Interviewer: The target is the sulfur carrier subunit of molybdopterin synthase from Actinomycetota, and the binder is an 86-residue minibinder.

Target sequence: MATVRLFAAARDAAGTGRDELPGDTVGDVLSAARERYGPAFEAVLGTCKIWVNGEPAGPTDSIGTADELAVLPPVSGG

Starting binder: SPEAEMRERVNVAKILIFDAIEDPEADLNYLKRLLKRFVKKLEEGPKQAKKNLPSIKRMISLLEKKHPDELKDVIKDLKKVVKENQ

The two are predicted to dock like this:
Amino acid sequence: MATVRLFAAARDAAGTGRDELPGDTVGDVLSAARERYGPAFEAVLGTCKIWVNGEPAGPTDSIGTADELAVLPPVSGG
Amino acid sequence: SPEAEMRERVNVAKILIFDAIEDPEADLNYLKRLLKRFVKKLEEGPKQAKKNLPSIKRMISLLEKKHPDELKDVIKDLKKVVKENQ
């Protein structure tokens, strides 16, 4: 289980700002998120950047129980 | 561009840090890790440090209130950034 933090439009679409989701990679955790939160969230997720412990992350990156994954839609102001 | 990339990384770090400060369930080691990386970014990017002085000062105030002993060293580092960029 990894801690996931959801911000802005991603939080709104998921209905929560924080959750615990299964997965051994960023991609697995995001797949669990899509399954849990549904298609409105999936659409928002396509616009988001993923950060693990404050650093940019990609789908094959490993994630463990001590790691925190953040889902951040594009921020205003560029 | 390297400048735009640094701006984004600093802005995201701020968002994550304030969220973690406000979360009573947040892992203190996670918050400490975010803060150490934030300090490093500010040291590497003085333009971003100057732009964000009000946020950094607010961050110091909240950290001293909530975690004065546990985060003493990183609070000291943030104060040094403020002093060097005023």

Where do they meet?

Designer: On the target's strands, where Phe7, Trp51 and Leu72 form a hydrophobic patch bordered by charged residues. The binder covers it with its first two helices. All structures and mutation effects here come from computational prediction, not measurement.

Interviewer: Each trial mutates the parent, the best binder so far. Is Asn11Asp/Asp23Asn a predicted improvement?

Designer: No, a regression. Binder position 11 has no stable partner either way, but Asn23 gives up aspartate's salt bridges to target Arg5 and Arg18, a likely cost.

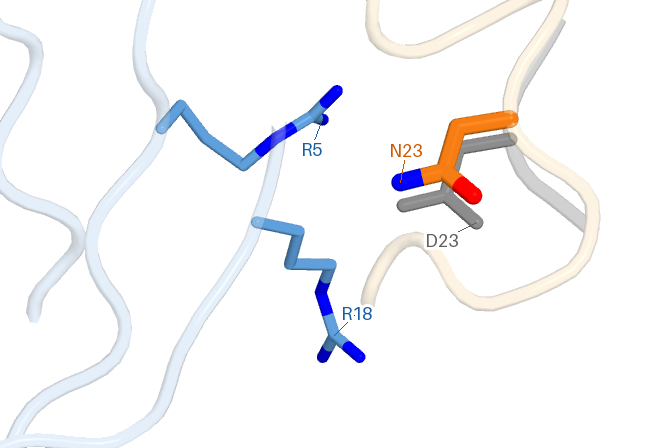
Asp23Asn, old side chain gray and new orange, with target Arg5 and Arg18 in blue. Throughout, dashed lines are the polar contacts of just the one model drawn; some don't hold up in repeat predictions, and the text doesn't count them.

Interviewer: Asp27Pro/Leu34Phe: gain, loss, or wash?

Designer: A predicted gain, so both carry forward. In helix 2, Leu34 lies against target Asn53, whereas Phe34 meets Trp51 and Gly54, plausibly a good aromatic fit. Loop position 27 goes from grazing target Glu68 to grazing Arg5. The binder also shifts, its Asp19 leaving target Arg5 for Arg11 and the Ala8 backbone. Neither mutation earns sole credit.

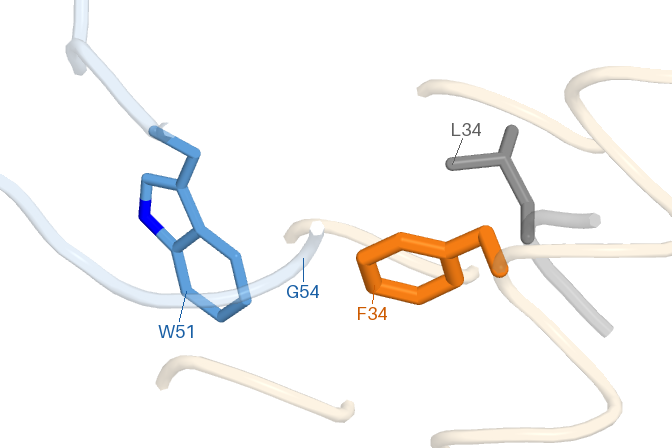
Leu34Phe with target Trp51 and Gly54, the old binder overlaid on the new pose.

Interviewer: Does Arg9Trp/Ile15Val make a better binder?

Designer: No, a worse one, as modelled. In helix 1, Trp9 still touches target Trp51 but loses arginine's salt bridge to Glu55. The shorter Val15 keeps target Val75 and loses Leu72. Binder Lys41 also loses its bridge to Glu55.

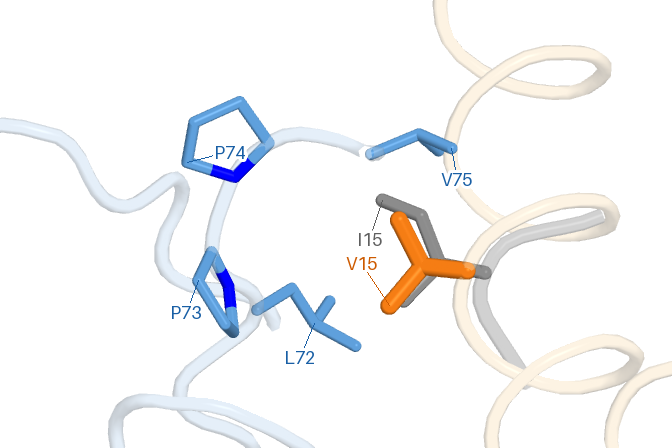
Ile15Val with target Leu72, Pro73, Pro74 and Val75.

Interviewer: Is the predicted effect of Ile15Leu/Arg33Tyr on affinity positive, negative, or null?

Designer: Strongly negative. The parent's Ile15 touches target Leu72 and Val75, and its Arg33 pairs with target Glu68. Tyrosine cannot supply that charge, but the variant has no reliable placement, so its contacts are unknown.

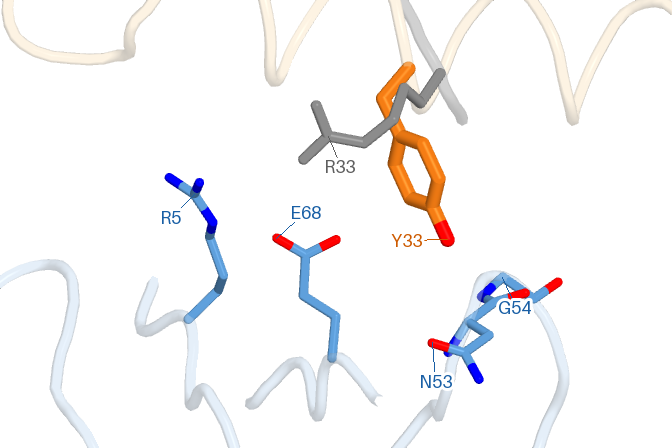
Arg33Tyr overlaid on the parent's pose, with target Arg5, Asn53, Gly54 and Glu68.

Interviewer: Is Tyr30Ile/Arg33Lys expected to improve binding?

Designer: No, a large regression, with the docking uncertain. Binder Tyr30, in helix 2, spans target Arg5, Phe7 and Glu68. Isoleucine may not cover that surface, and Lys33, though still positive, may not reach Glu68 as arginine does.

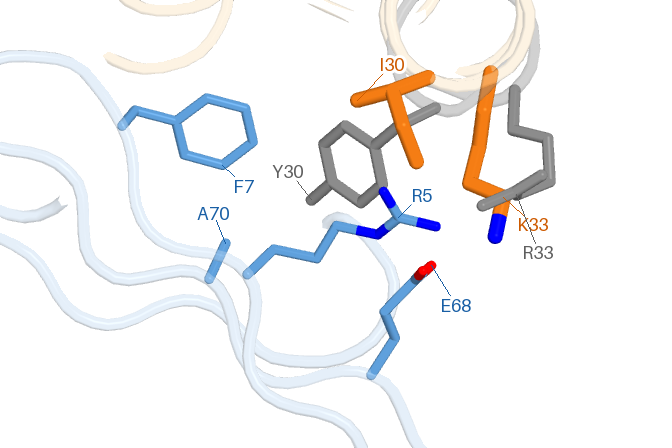
Tyr30Ile/Arg33Lys overlaid on the parent's pose, with target Arg5, Phe7, Glu68 and Ala70.

Interviewer: Quick check on Arg9Met/Leu16Tyr: gain, loss, or wash?

Designer: A large predicted loss, leaving no trustworthy complex. Met9 lacks the charge that pairs with target Glu55, and Tyr16 may be too bulky where leucine nestles against target Phe7 and Leu72.

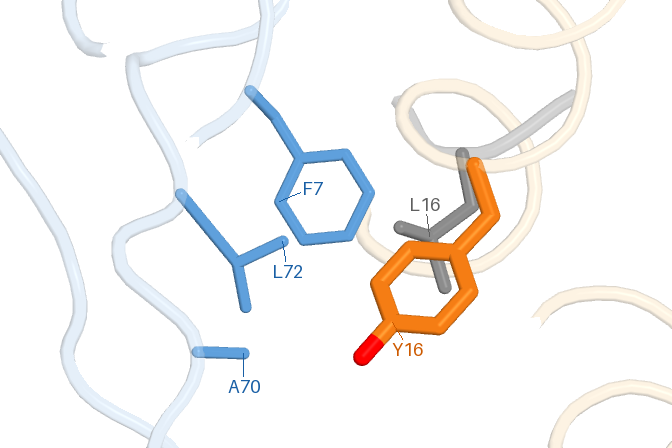
Leu16Tyr with target Phe7, Ala70 and Leu72.

Interviewer: Does Asp19Phe/Tyr30Ile make the binder better?

Designer: No, far worse in prediction, and its position is unclear. Phenylalanine cannot reproduce Asp19's salt bridge to target Arg11 or its hydrogen bond to the Ala8 backbone. The binder also loses its Tyr30 ring, so either could be responsible.

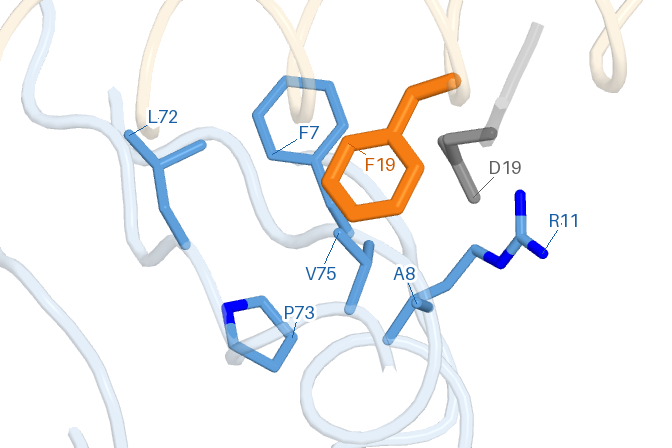
Asp19Phe with target Phe7, Ala8 and Arg11.

Interviewer: Is the effect of Leu16Lys/Tyr30Arg positive, negative, or null?

Designer: Strongly negative as computed, without a dependable pose. Both parent residues rest on target Phe7. Positive charges probably suit that nonpolar ring poorly, especially with target Arg5 nearby.

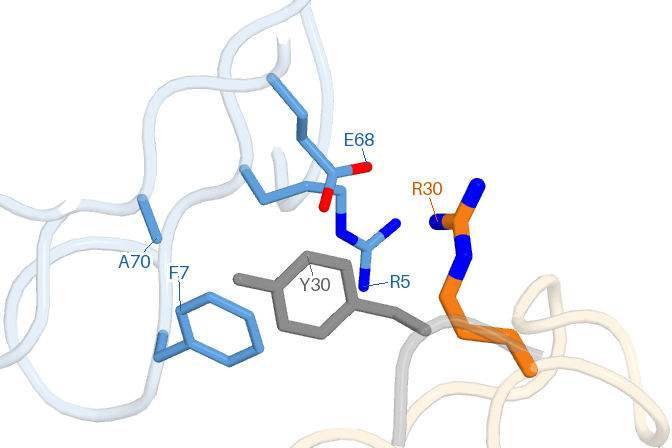
Tyr30Arg with target Arg5, Phe7, Glu68 and Ala70.

Interviewer: On the current parent, is Asn11Asp/Asp23Asn an improvement?

Designer: Yes, a large predicted improvement, and both are kept. Binder Asp23 now only brushes target Arg11, so it has no salt bridges to forfeit, which may explain the reversal. Asn23 settles against Arg11, and binder Pro27 gains target Phe7. Position 11 loses a faint touch on target Val75. These modest changes don't fully explain so large a gain.

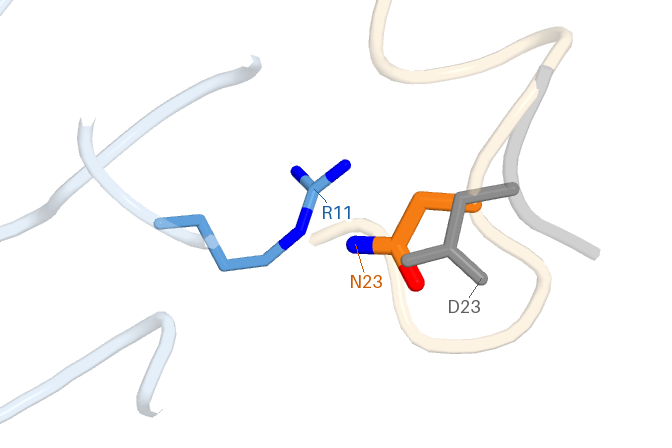
Asp23Asn with target Arg11.

Interviewer: Phe34Leu/Arg58Glu: gain, loss, or wash?

Designer: A predicted wash, so the parent stays. Leu34 loses target Gly54 but keeps Trp51, suggesting that a ring is dispensable here. Binder position 58, in helix 3, makes no lasting contact with either charge.

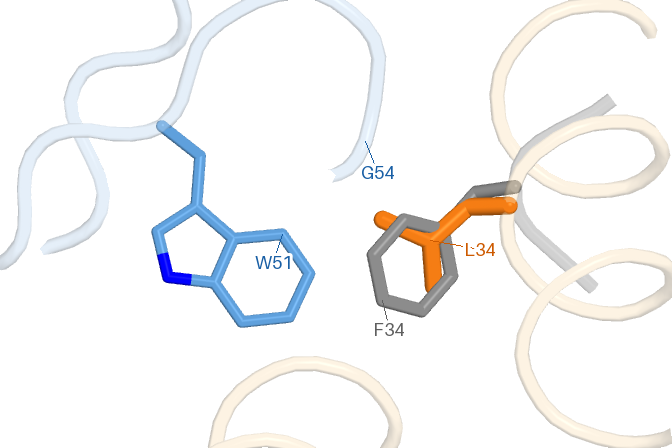
Phe34Leu with target Trp51 and Gly54.

Interviewer: Does Glu8Gln/Leu16Glu give a better binder?

Designer: No, a far worse one in the prediction, which cannot place it reliably. Binder Glu8 lies against target Lys49 and hydrogen-bonds to Trp51, as glutamine might too. Burying Glu16's charge against target Phe7 and Leu72 seems the likelier problem.

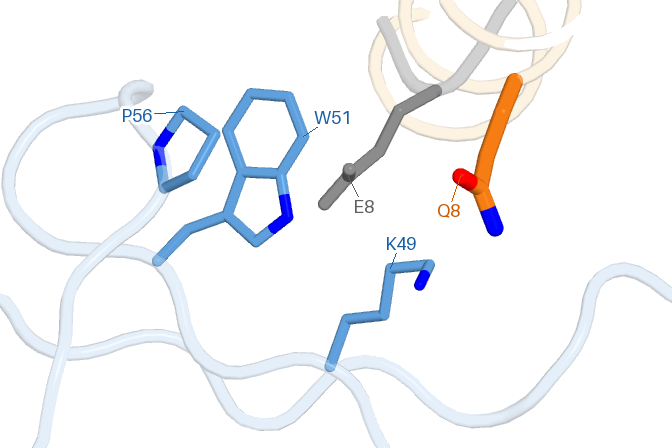
Glu8Gln with target Lys49, Trp51 and Pro56.

Interviewer: Is Val12Trp/Asp19Met positive, negative, or null for modelled affinity?

Designer: Strongly negative, with the arrangement unresolved. Binder Val12 fits against target Trp51 and Leu72, where tryptophan may be too large. Met19 also removes the carboxylate that engages target Arg11 and Ala8.

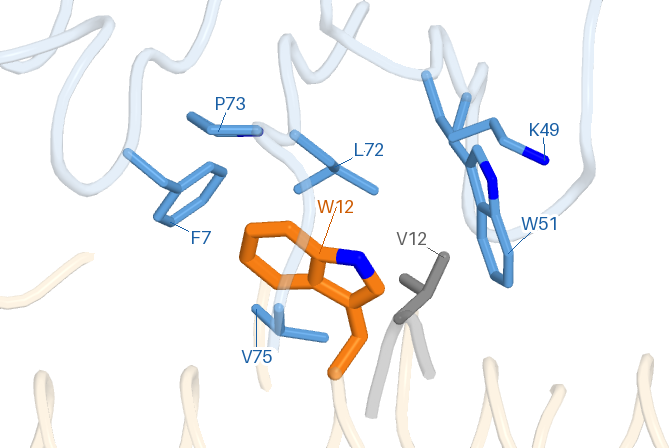
Val12Trp with target Phe7, Lys49, Trp51 and Leu72.

Interviewer: Does Glu8Ser/Phe18Leu represent an improvement?

Designer: No, predicted binding is neither better nor worse, and neither is kept. Ser8 only skims target Lys49 and Trp51, so glutamate's hydrogen bond appears expendable. Leu18 touches target Val75, as phenylalanine does.

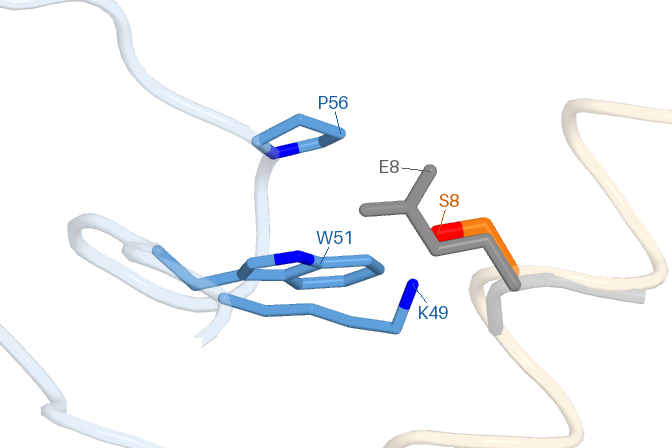
Glu8Ser with target Lys49, Trp51 and Pro56.

Interviewer: And Ile15Leu/Arg58Lys: gain, loss, or wash?

Designer: A computed wash, leaving the parent unchanged. Leu15 keeps target Leu72 and trades Val75 for Pro73, while binder Leu16 and Phe18 lose target Leu72 and Val75, respectively. Position 58 remains unengaged. This tolerance points to Arg33Tyr in the earlier Ile15Leu/Arg33Tyr loss, although the parent differs.

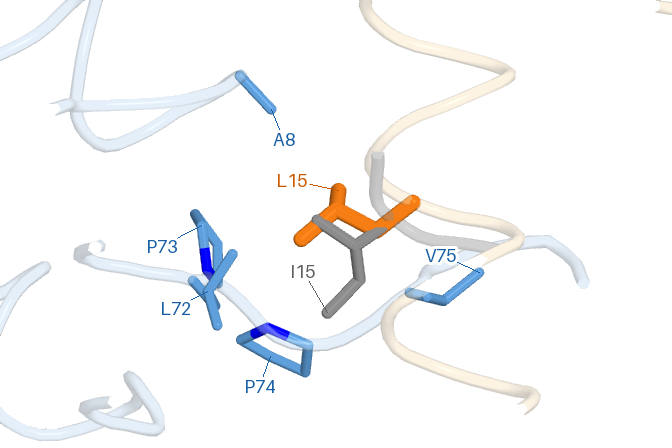
Ile15Leu with target Leu72, Pro73 and Val75.

Interviewer: Does Glu8Asn/Asp19Asn make this a better binder?

Designer: No, it is predicted to be far worse, with no convincing pose. Since binder position 8 tolerates serine, suspicion falls on Asn19, which keeps aspartate's shape but lacks the charge for target Arg11.

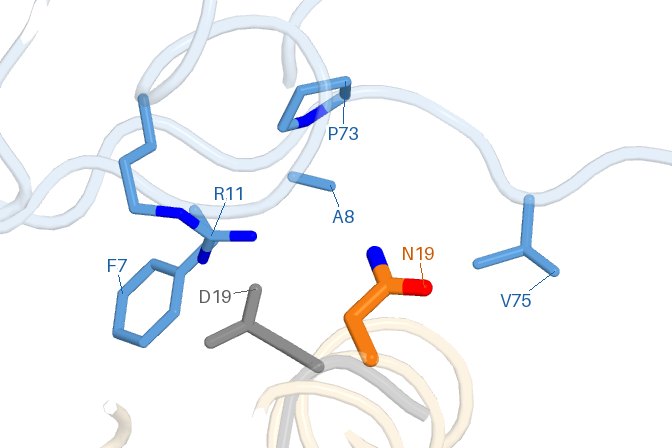
Asp19Asn overlaid on the parent's pose, with target Phe7, Ala8 and Arg11.

Interviewer: Is the expected effect of Pro27Asp/Lys66Tyr positive, negative, or null?

Designer: Positive, and both join the parent. Pro27 rests on target Phe7, whereas the restored Asp27 forms a salt bridge with target Arg5, one it lacks in the starting design. That plausibly drives the gain, since position 66 in helix 3 has no steady partner before or after, but the two aren't tested separately.

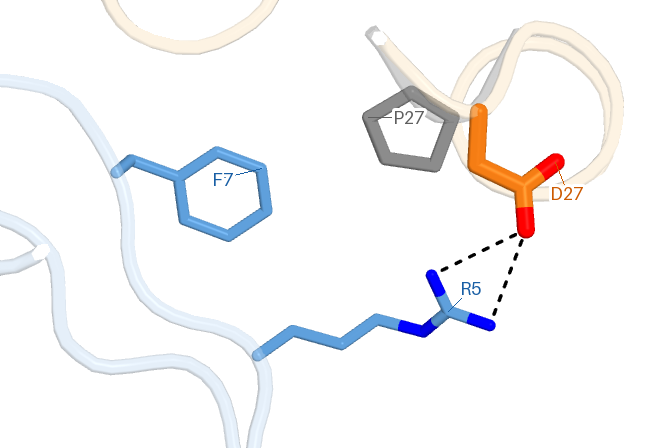
Pro27Asp with target Arg5 and Phe7.

Interviewer: Is Arg9Tyr/Asp19Ala an improvement?

Designer: No, a large predicted regression. Tyr9 stays on target Trp51, but a hydrogen bond replaces the salt bridge to Glu55. Ala19 keeps target Phe7 while losing Arg11 and Ala8. Binder Glu8 also leaves target Trp51 and forms a bridge to Lys49, apparently too little compensation.

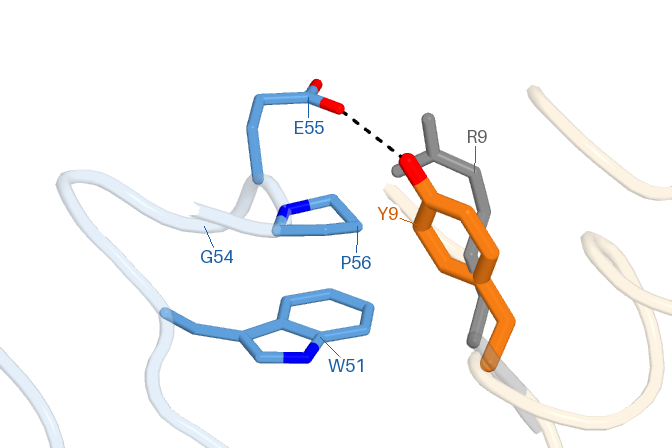
Arg9Tyr with target Trp51, Gly54, Glu55 and Pro56.

Interviewer: Which design is best overall?

Designer: The one carrying Asn11Asp/Asp23Asn/Leu34Phe/Lys66Tyr. It is predicted to bind far better than the start, with a confidently modelled interface.

Its sequence: SPEAEMRERVDVAKILIFDAIENPEADLNYLKRFLKRFVKKLEEGPKQAKKNLPSIKRMISLLEKYHPDELKDVIKDLKKVVKENQ

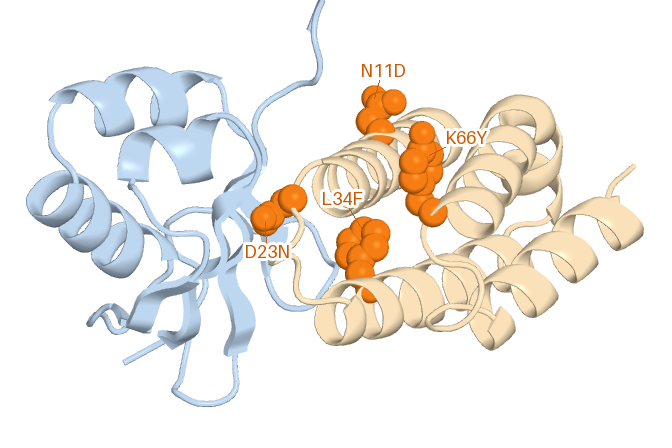
The final complex, target pale blue and binder pale orange, with side chains that differ from the start as orange spheres.

Interviewer: So what does this target want from a binder?

Designer: The predictions favor moderately sized hydrophobic side chains at binder positions 12, 15 and 16, over target Phe7, Trp51, Leu72 and Val75. Beside them, they favor Tyr30 against target Phe7, and phenylalanine or leucine at 34 against target Trp51.

Around that core, they favor complementary charges: binder Asp19 for target Arg11, Asp27 for target Arg5, Arg33 for target Glu68, and Arg9, Arg37 and Lys41 for target Glu55. Neutral Asn23, together with Asp11, is favored only after the pose shifts, so a rejected pair can merit another try on a new parent. Binder positions 8, 18 and 58 look more forgiving.

They disfavor charge or extra bulk at 16, a large ring at 12, and replacing Arg9, Asp19, Tyr30 or Arg33. All of that is inferred from paired mutations, with the most repeated warning at Asp19, where every replacement accompanies a large predicted loss.